# Varying a nanobody against the DNA/RNA-binding protein Alba

The target is the DNA/RNA-binding protein Alba, from the TACK group.

Target sequence: MSEEKQKKPAKEEKTSKPTQTNENIVLIGKKPIMNYVVACLTFFNSGAQKVVIKARGRAISRAVDTVELLRRAFVKDLQLKGISIGTEEVTRGEGQKTNVSTIEITVAK

Starting nanobody, numbered sequentially along the chain: QLQLVESGGGLVQAGGSMRLSCAASRNIIDLLLGWHRQAPGKQRELVAKIAKNFPKYADSVKGRFTISRDNTKNTVYLQMNSLKVEDTAVYYCAALNPDTFTEYWGQGTQVTVSS

Backbone model:
Amino acid sequence: MSEEKQKKPAKEEKTSKPTQTNENIVLIGKKPIMNYVVACLTFFNSGAQKVVIKARGRAISRAVDTVELLRRAFVKDLQLKGISIGTEEVTRGEGQKTNVSTIEITVAK
Amino acid sequence: QLQLVESGGGLVQAGGSMRLSCAASRNIIDLLLGWHRQAPGKQRELVAKIAKNFPKYADSVKGRFTISRDNTKNTVYLQMNSLKVEDTAVYYCAALNPDTFTEYWGQGTQVTVSS
């Protein structure tokens, strides 16, 4: 009864599992942009309704490029569900900590 | 520089089939590849495009045309079946490098479908 409510509406909310969901996440790095576009298409072709594109630092512009190519070339009515920006502390080589900007772009078909 | 050279066009009867080829002068693996066409008096229109193994087609050609690629030969193909007179056009091969936004175009090959 109540677990049904928790299970159904809580796709974004806590479940009883600290379960790592492999949410449909594409992490933008240094590979060709086509790789990231194809990753998004692979998720959508597998039935995903949403994909989250994440990037930090210099990869942020590449995340935007990826979303825009995906929209223009393959998913004409792609919906932009949200953009979150933030800061992440990272540790560099000699244990030095620095802050980098982050972005998460959520898209849906 | 990337050079694209189309071949395989010509005259074909309605209902027939034809395959276009587009040879690229270098590696195409990370490019968005496509075919466009322009009929007399009309604007150039997309026919098909492909990102790696993900094709997309204009509605007017779905089920009749198939885009494919052979990365070892740096070649893109357009298989055209059930051809109609309205498919008559100059067909252009195109490539987009998504990392630089650079577009490359071939010179085109004529396809004429006779009734």
């Amino acid at each position: 009864m109540s677990e049904e409510k928790q299970k159904k509406p809580a796709k974004e909310e806590k479940t009883s599992k600290p379960t790592q969901t492999n949410e449909n996440i594409v992490l933008i790095g240094k590979k060709p942009i086509m790789n990231y576009v194809v990753a998004c298409l692979t998720f959508f072709n597998s039935g995903a309704q949403k994909v989250v594109i994440k990037a930090r630092g210099r990869a942020i512009s590449r995340a935007v490029d990826t979303v825009e190519l995906l929209r223009r070339a393959f998913v004409k009515d792609l919906q932009l569900k949200g953009i979150s920006i933030g800061t992440e502390e990272v540790t560099r080589g000699e244990g030095q900590k620095t802050n980098v900007s982050t972005i998460e772009i959520t898209v849906a078909k | 520089q990337l050079q694209l050279v189309e071949s395989g066009g010509g005259l074909v009867q309605a209902g027939g089939s034809m395959r276009l080829s587009c040879a690229a002068s270098r590696n195409i693996i990370d490019l968005l590849l496509g075919w466009h066409r322009q009929a007399p008096g009309k604007q150039r229109e997309l026919v098909a495009k492909i990102a790696k193994n993900f094709p997309k087609y204009a509605d007017s050609v779905k089920g009749r045309f198939t885009i494919s690629r052979d990365n070892t030969k740096n070649t893109v193909y357009l298989q055209m079946n059930s051809l109609k007179v309205e498919d008559t056009a100059v067909y252009y091969c195109a490539a987009l490098n998504p990392d630089t936004f650079t577009e490359y175009w071939g010179q085109g090959t004529q396809v004429t479908v006779s009734s």

Structures and binding changes alike come from a model's prediction of each variant's interface, not from measurement.

## 1. F54S

F54S, in the nanobody's CDR2 loop, gives a large predicted loss against the starting design. Phe54 lays its ring against Val38, Leu41, Thr42 and Asn45, which line one face of a target helix. With serine there, the model cannot place the nanobody with confidence, so there are no reliable new contacts to read. A small, polar side chain is probably a poor cover for this partly hydrophobic surface.

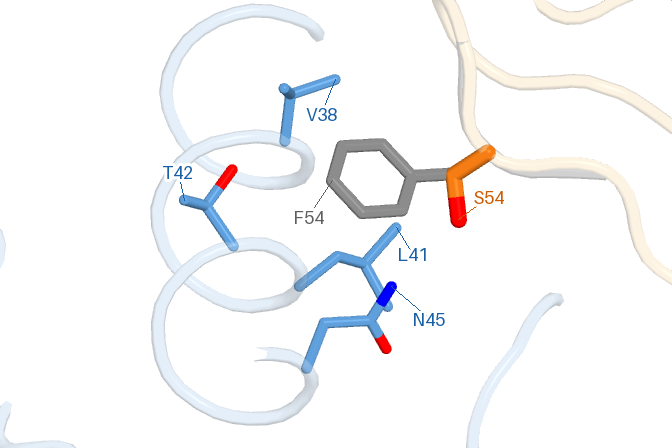
F54S laid onto the earlier design's pose, with the old side chain in gray, the new one in orange, and target residues Val38, Leu41, Thr42 and Asn45 in blue. In every panel, a dashed line is a polar contact in that particular model; only those that persist from model to model count as bonds in the text.

## 2. F54G

With F54G, computed binding goes down sharply. Glycine has no side chain to offer the target patch between Val38 and Asn45, and the prediction settles on no dependable arrangement of the two proteins. Glycine also makes a backbone more flexible, but the missing ring is the simpler explanation, since it accounts for the serine result too.

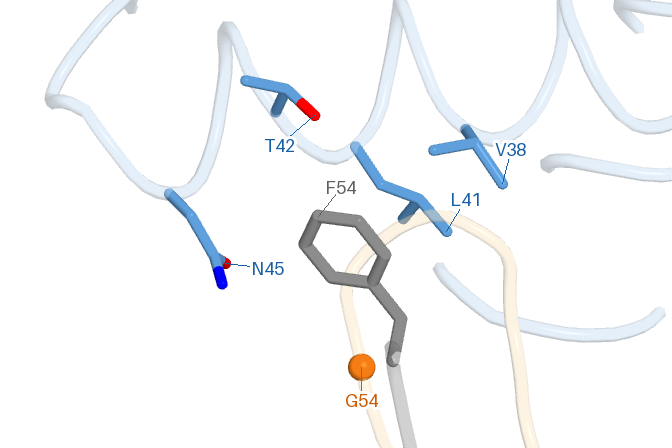
F54G laid onto the earlier design's pose, beside target residues Val38, Leu41, Thr42 and Asn45.

## 3. F54A

F54A comes out far behind in the prediction, and the starting design remains the current lead. Once again the modelled complex is uncertain. Alanine is nonpolar, but its methyl group cannot span the helical turns that phenylalanine covers on the target. This suggests that position 54 needs bulk and reach as well as hydrophobic character.

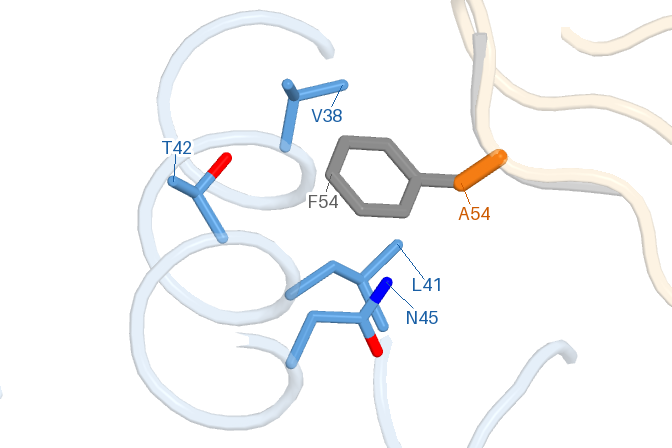
F54A superimposed on the earlier design's pose, with Val38, Leu41, Thr42 and Asn45 of the target.

## 4. P98A

P98A, in CDR3, brings a large predicted gain and is carried forward in the current lead. Pro98 rests against the target's Ile33, Met34 and Leu69, whereas Ala98 keeps only Ile33. Elsewhere, the nanobody's Lys52 loses its contact with target Met34.

The contacts alone do not explain the gain. One possibility is that proline, whose ring restricts the backbone, holds CDR3 in a slightly awkward shape that alanine relaxes. Touching more of the target does not always make for a better prediction.

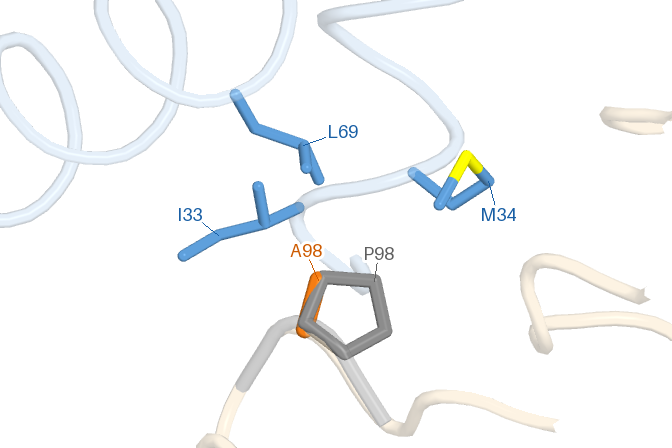
P98A with target residues Ile33, Met34 and Leu69.

## 5. N53I

The predicted effect of N53I, in CDR2, is negative relative to the current lead, which now carries Ala98. Asn53 only grazes the target's Val38, and Ile53 makes no consistent contact with the target. A hydrophobic side chain generally helps when it is buried against a partner, and this one appears to find none.

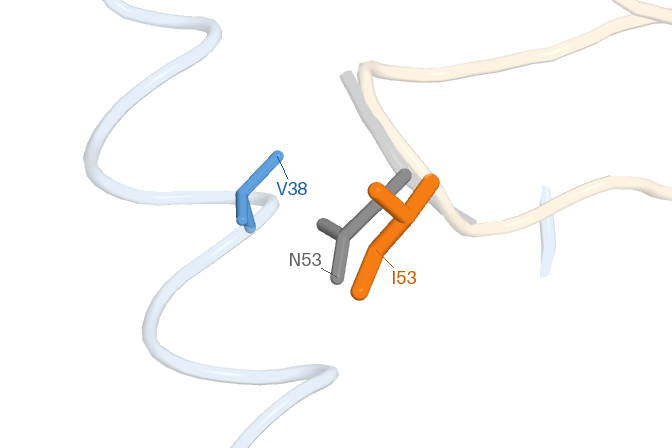
N53I near Val38 of the target.

## 6. N53P

Predicted binding is weaker with N53P. Proline brushes target Val38 as lightly as asparagine does, while the nanobody's nearby Ala51 loses its packing against target Met34. That suggests a shift in CDR2: a residue with little direct part in the interface may still help position its neighbours.

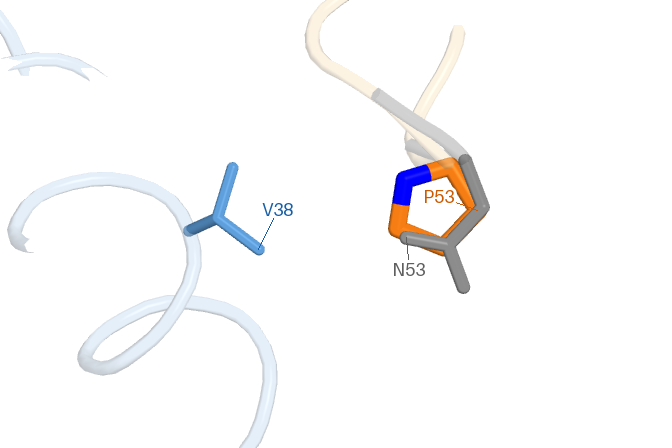
N53P and the target's Val38.

## 7. K52F

K52F, also in CDR2, comes out behind in the prediction. Lys52 donates a hydrogen bond to the target's Asn35 and lies against its Val38. Phenylalanine preserves the Val38 contact but has no polar group for Asn35. Lysine seems to suit this spot because its long carbon chain and charged tip can serve a nonpolar and a polar partner at once.

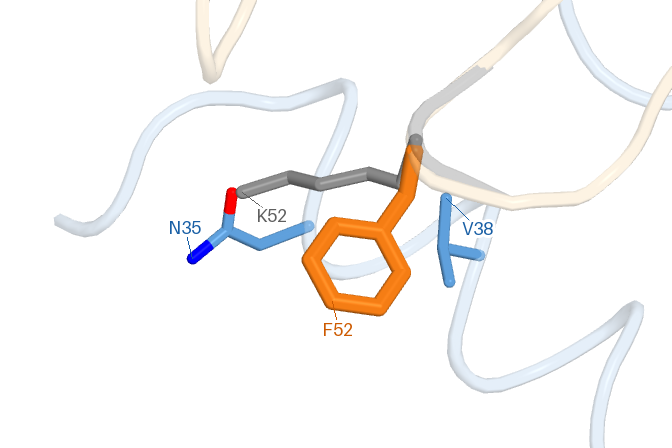
K52F with target residues Asn35 and Val38.

## 8. N53V

N53V produces a predicted loss. The faint contact between Asn53 and target Val38 disappears, and valine forms no lasting one in its place. Isoleucine, proline and valine all limit the shapes a backbone can take, whereas asparagine is comfortable in tight turns. An effect on loop shape would fit all three results, though the contacts cannot establish it.

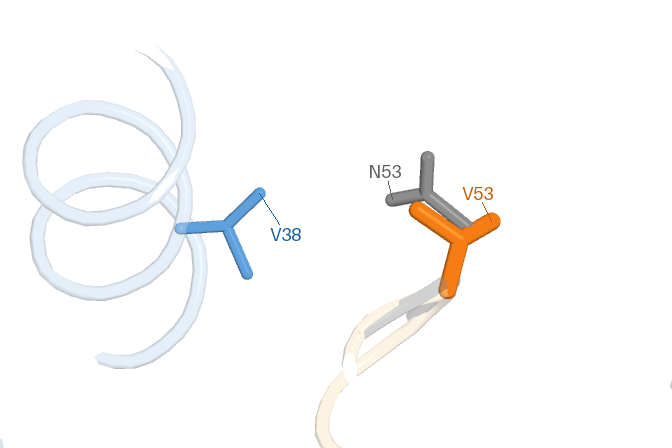
N53V beside target residue Val38.

## 9. D99W

Computed binding falls steeply with D99W, in CDR3. Asp99 fits against the target's Pro32 and Ile33, forms a hydrogen bond with the Ile33 backbone, and makes a salt bridge to target Arg62. The tryptophan variant yields no trustworthy binding arrangement. This change removes the negative charge and adds a bulky ring system, so the trial cannot separate those two effects.

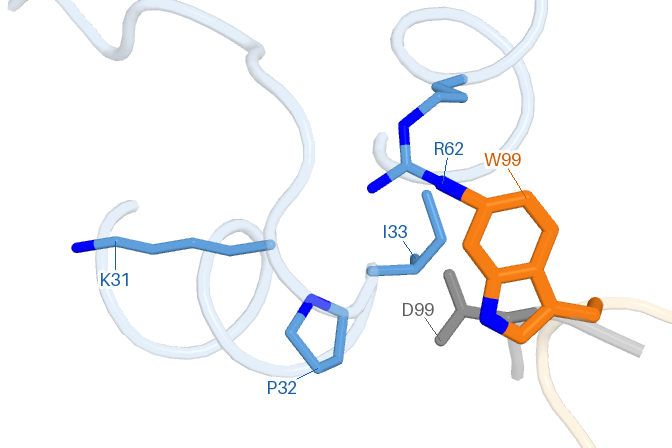
D99W with target residues Lys31, Pro32, Ile33 and Arg62.

## 10. D99G

The predicted effect of D99G is strongly negative. Glycine lacks the carboxylate that aspartate presents to the target's Arg62 and Ile33 backbone, and the model is again unsure where the nanobody sits. Since the smallest residue fares badly along with the largest, crowding alone is unlikely to explain the sensitivity of this position.

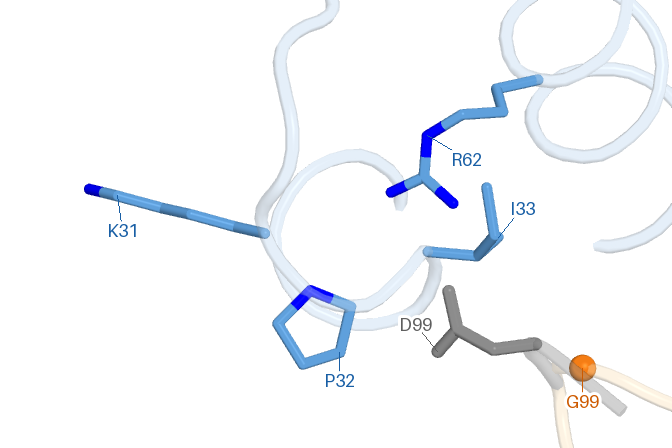
D99G alongside the target's Lys31, Pro32, Ile33 and Arg62.

## 11. D99Y

D99Y lands far behind the current lead in the prediction. No convincing complex emerges, so tyrosine's contacts are unknown. Its hydroxyl can form hydrogen bonds, but it is uncharged and sits at the far end of a rigid ring. It is probably unable to reproduce aspartate's compact fit between the target's Ile33 and Arg62.

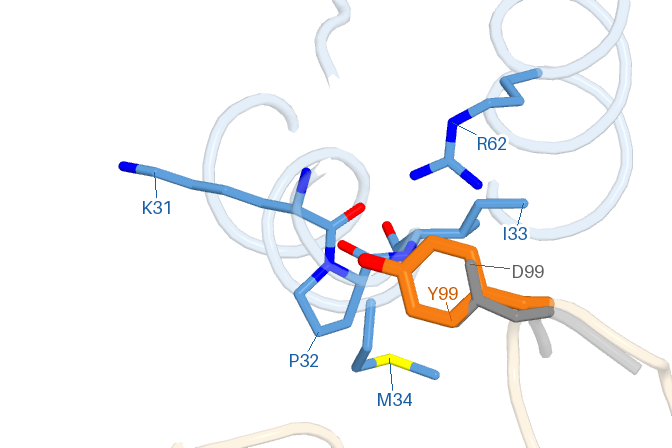
D99Y laid onto the earlier design's pose, with target residues Lys31, Pro32, Ile33, Met34 and Arg62.

## 12. D99N

D99N makes predicted binding much weaker. Asn99 keeps the hydrogen bond to the backbone of target Ile33, but loses the salt bridge to Arg62 and the packing against Pro32 and Ile33.

This is an informative comparison, because asparagine has nearly the shape of aspartate without its charge. All four replacements at position 99 remove that charge and all give large predicted losses, which points to the pairing with target Arg62 as a central interaction.

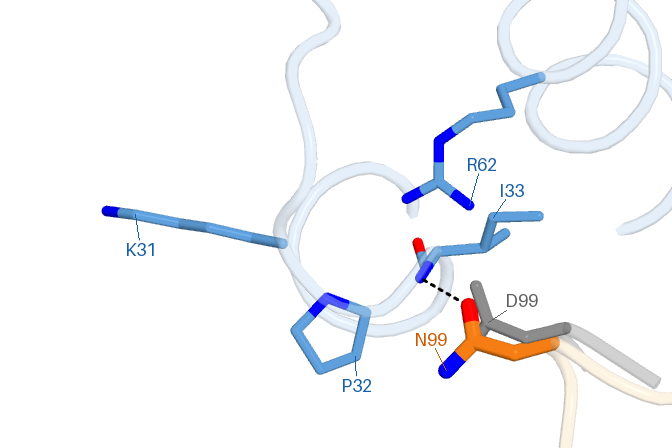
D99N with Lys31, Pro32, Ile33 and Arg62 of the target.

## 13. K52V

A large predicted loss follows from K52V, in CDR2. Like phenylalanine, valine still touches target Val38 but gives up the hydrogen bond to target Asn35, which supports the idea that this bond matters. The contacts do not show why valine costs more than phenylalanine, although its shorter side chain may fill the space less well.

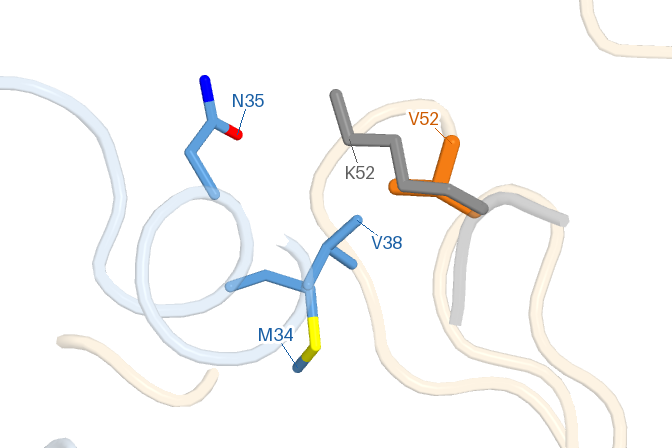
K52V beside target residues Met34, Asn35 and Val38.

## 14. L32M

With L32M, in CDR1, computed binding goes down. In the current lead, the nanobody's Leu32 nestles against the target's Met34 and Phe74. Methionine keeps both and also reaches target Ala73, so the contacts offer no clear reason for the loss. Methionine is more flexible than leucine, and holding it in place may cost more than the extra reach returns.

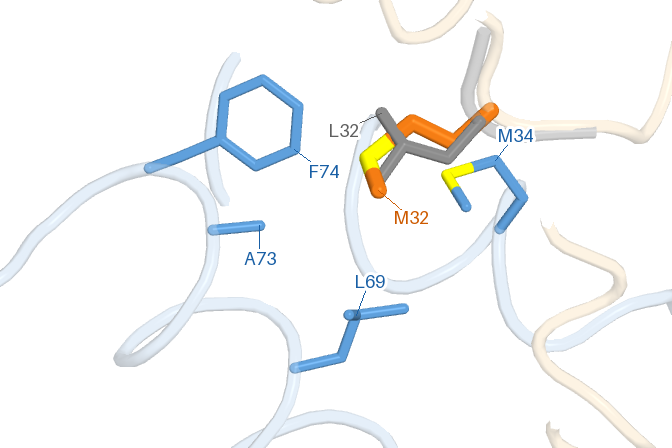
L32M with target residues Met34, Leu69, Ala73 and Phe74.

## 15. K49F

K49F, in CDR2, has a strongly negative predicted effect. Lys49 touches the target's Ala73 and forms a hydrogen bond to its backbone. Phe49 contacts both Ala73 and Phe74 but cannot make that bond, and the nanobody's Phe54 also loses contact with target Thr42. The added nonpolar contact seems a poor trade for the hydrogen bond, and the ring may disturb how the rest of CDR2 sits.

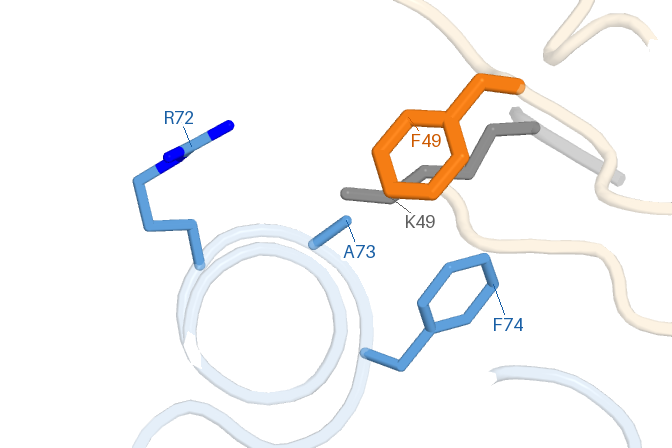
K49F near the target's Arg72, Ala73 and Phe74.

## 16. F54L

F54L trails the current lead in the prediction. Where phenylalanine covers the target's Val38, Leu41, Thr42 and Asn45, leucine reaches only Leu41. The loss is milder than those of serine, glycine and alanine, though they were compared with the starting design. Together the results suggest that a medium-sized hydrophobic side chain does part of the job, while the broad aromatic ring does more.

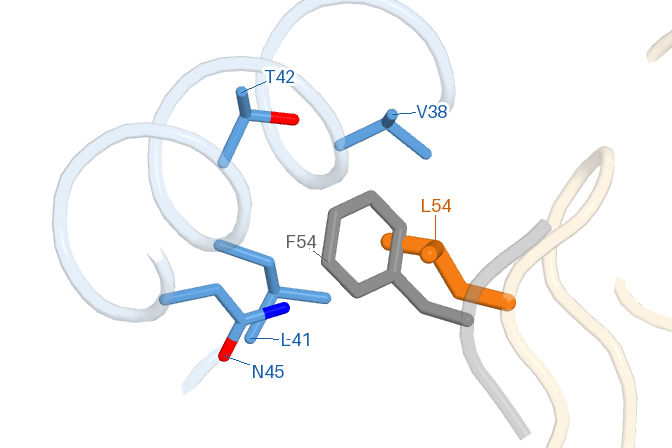
F54L with target residues Val38, Leu41, Thr42 and Asn45.

## 17. L96Y

With L96Y, in CDR3, computed binding goes up, and the change joins P98A in the current lead. Leu96 only just reaches the target's Leu69, whereas Tyr96 packs against it. The longer, flat side chain probably closes a gap, giving this hydrophobic residue on a target helix a ring to lie against.

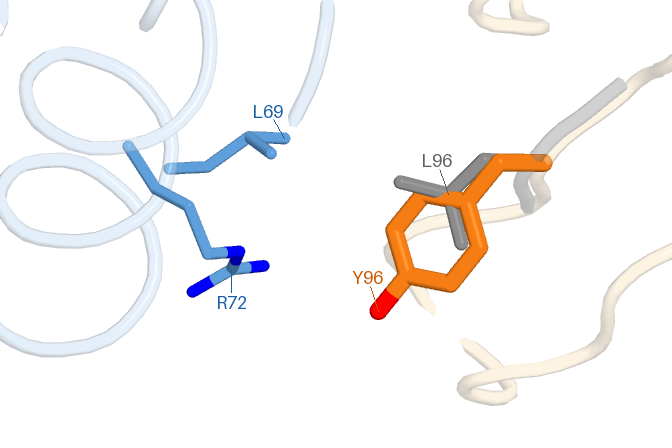
L96Y beside Leu69 and Arg72 of the target.

## 18. K56V

K56V, in CDR2, leaves predicted binding about level, and the current lead keeps its lysine. Lys56 lies against the target's Phe74 and forms a hydrogen bond to its backbone, while valine retains only the packing. This bond therefore appears dispensable, in contrast to those made by the nanobody's Lys49 and Lys52. Interactions that look alike in a model can differ greatly in importance.

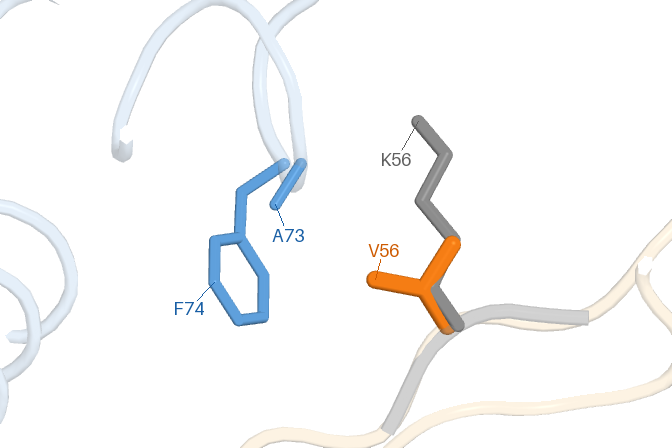
K56V with target residues Ala73 and Phe74.

## The final design and what the predictions favor

The best design overall is P98A+L96Y. Its predicted binding is much stronger than that of the starting nanobody, and its interface is modelled with confidence.

Final sequence: QLQLVESGGGLVQAGGSMRLSCAASRNIIDLLLGWHRQAPGKQRELVAKIAKNFPKYADSVKGRFTISRDNTKNTVYLQMNSLKVEDTAVYYCAAYNADTFTEYWGQGTQVTVSS

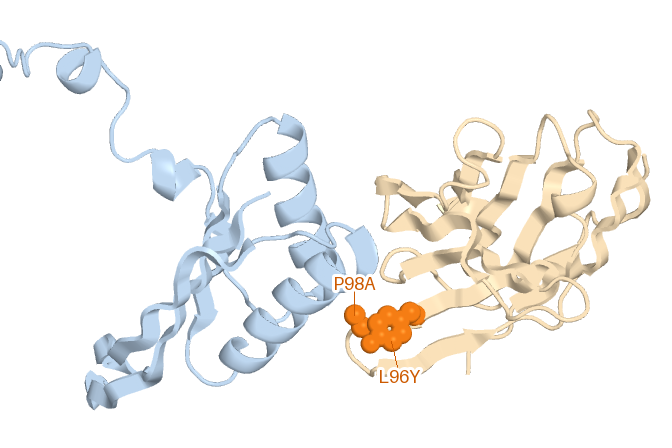
The whole final complex, with the target in pale blue, the nanobody in pale orange and the side chains changed by P98A+L96Y as orange spheres.

The predictions favor a binder with an aromatic anchor in CDR2 and an acidic one in CDR3. At position 54, phenylalanine covers the target helix from Val38 to Asn45, and every smaller residue tried falls behind. At position 99, aspartate meets both the target's Arg62 and its Ile33 backbone, and even asparagine is a poor substitute.

Around these anchors, the predictions favor lysines at positions 49 and 52, which form hydrogen bonds to the target's Ala73 backbone and Asn35, respectively. In CDR3 they prefer alanine to proline at 98, and tyrosine to leucine at 96, where the ring meets target Leu69. The nanobody's Leu32 and Asn53 do better than the alternatives tried, while position 56 accepts either lysine or valine against target Phe74.

On this computed evidence, the changes to avoid are shrinking the aromatic anchor, removing the charge at 99, trading the lysines at 49 and 52 for purely hydrophobic side chains, and putting proline or a beta-branched residue such as valine or isoleucine at 53.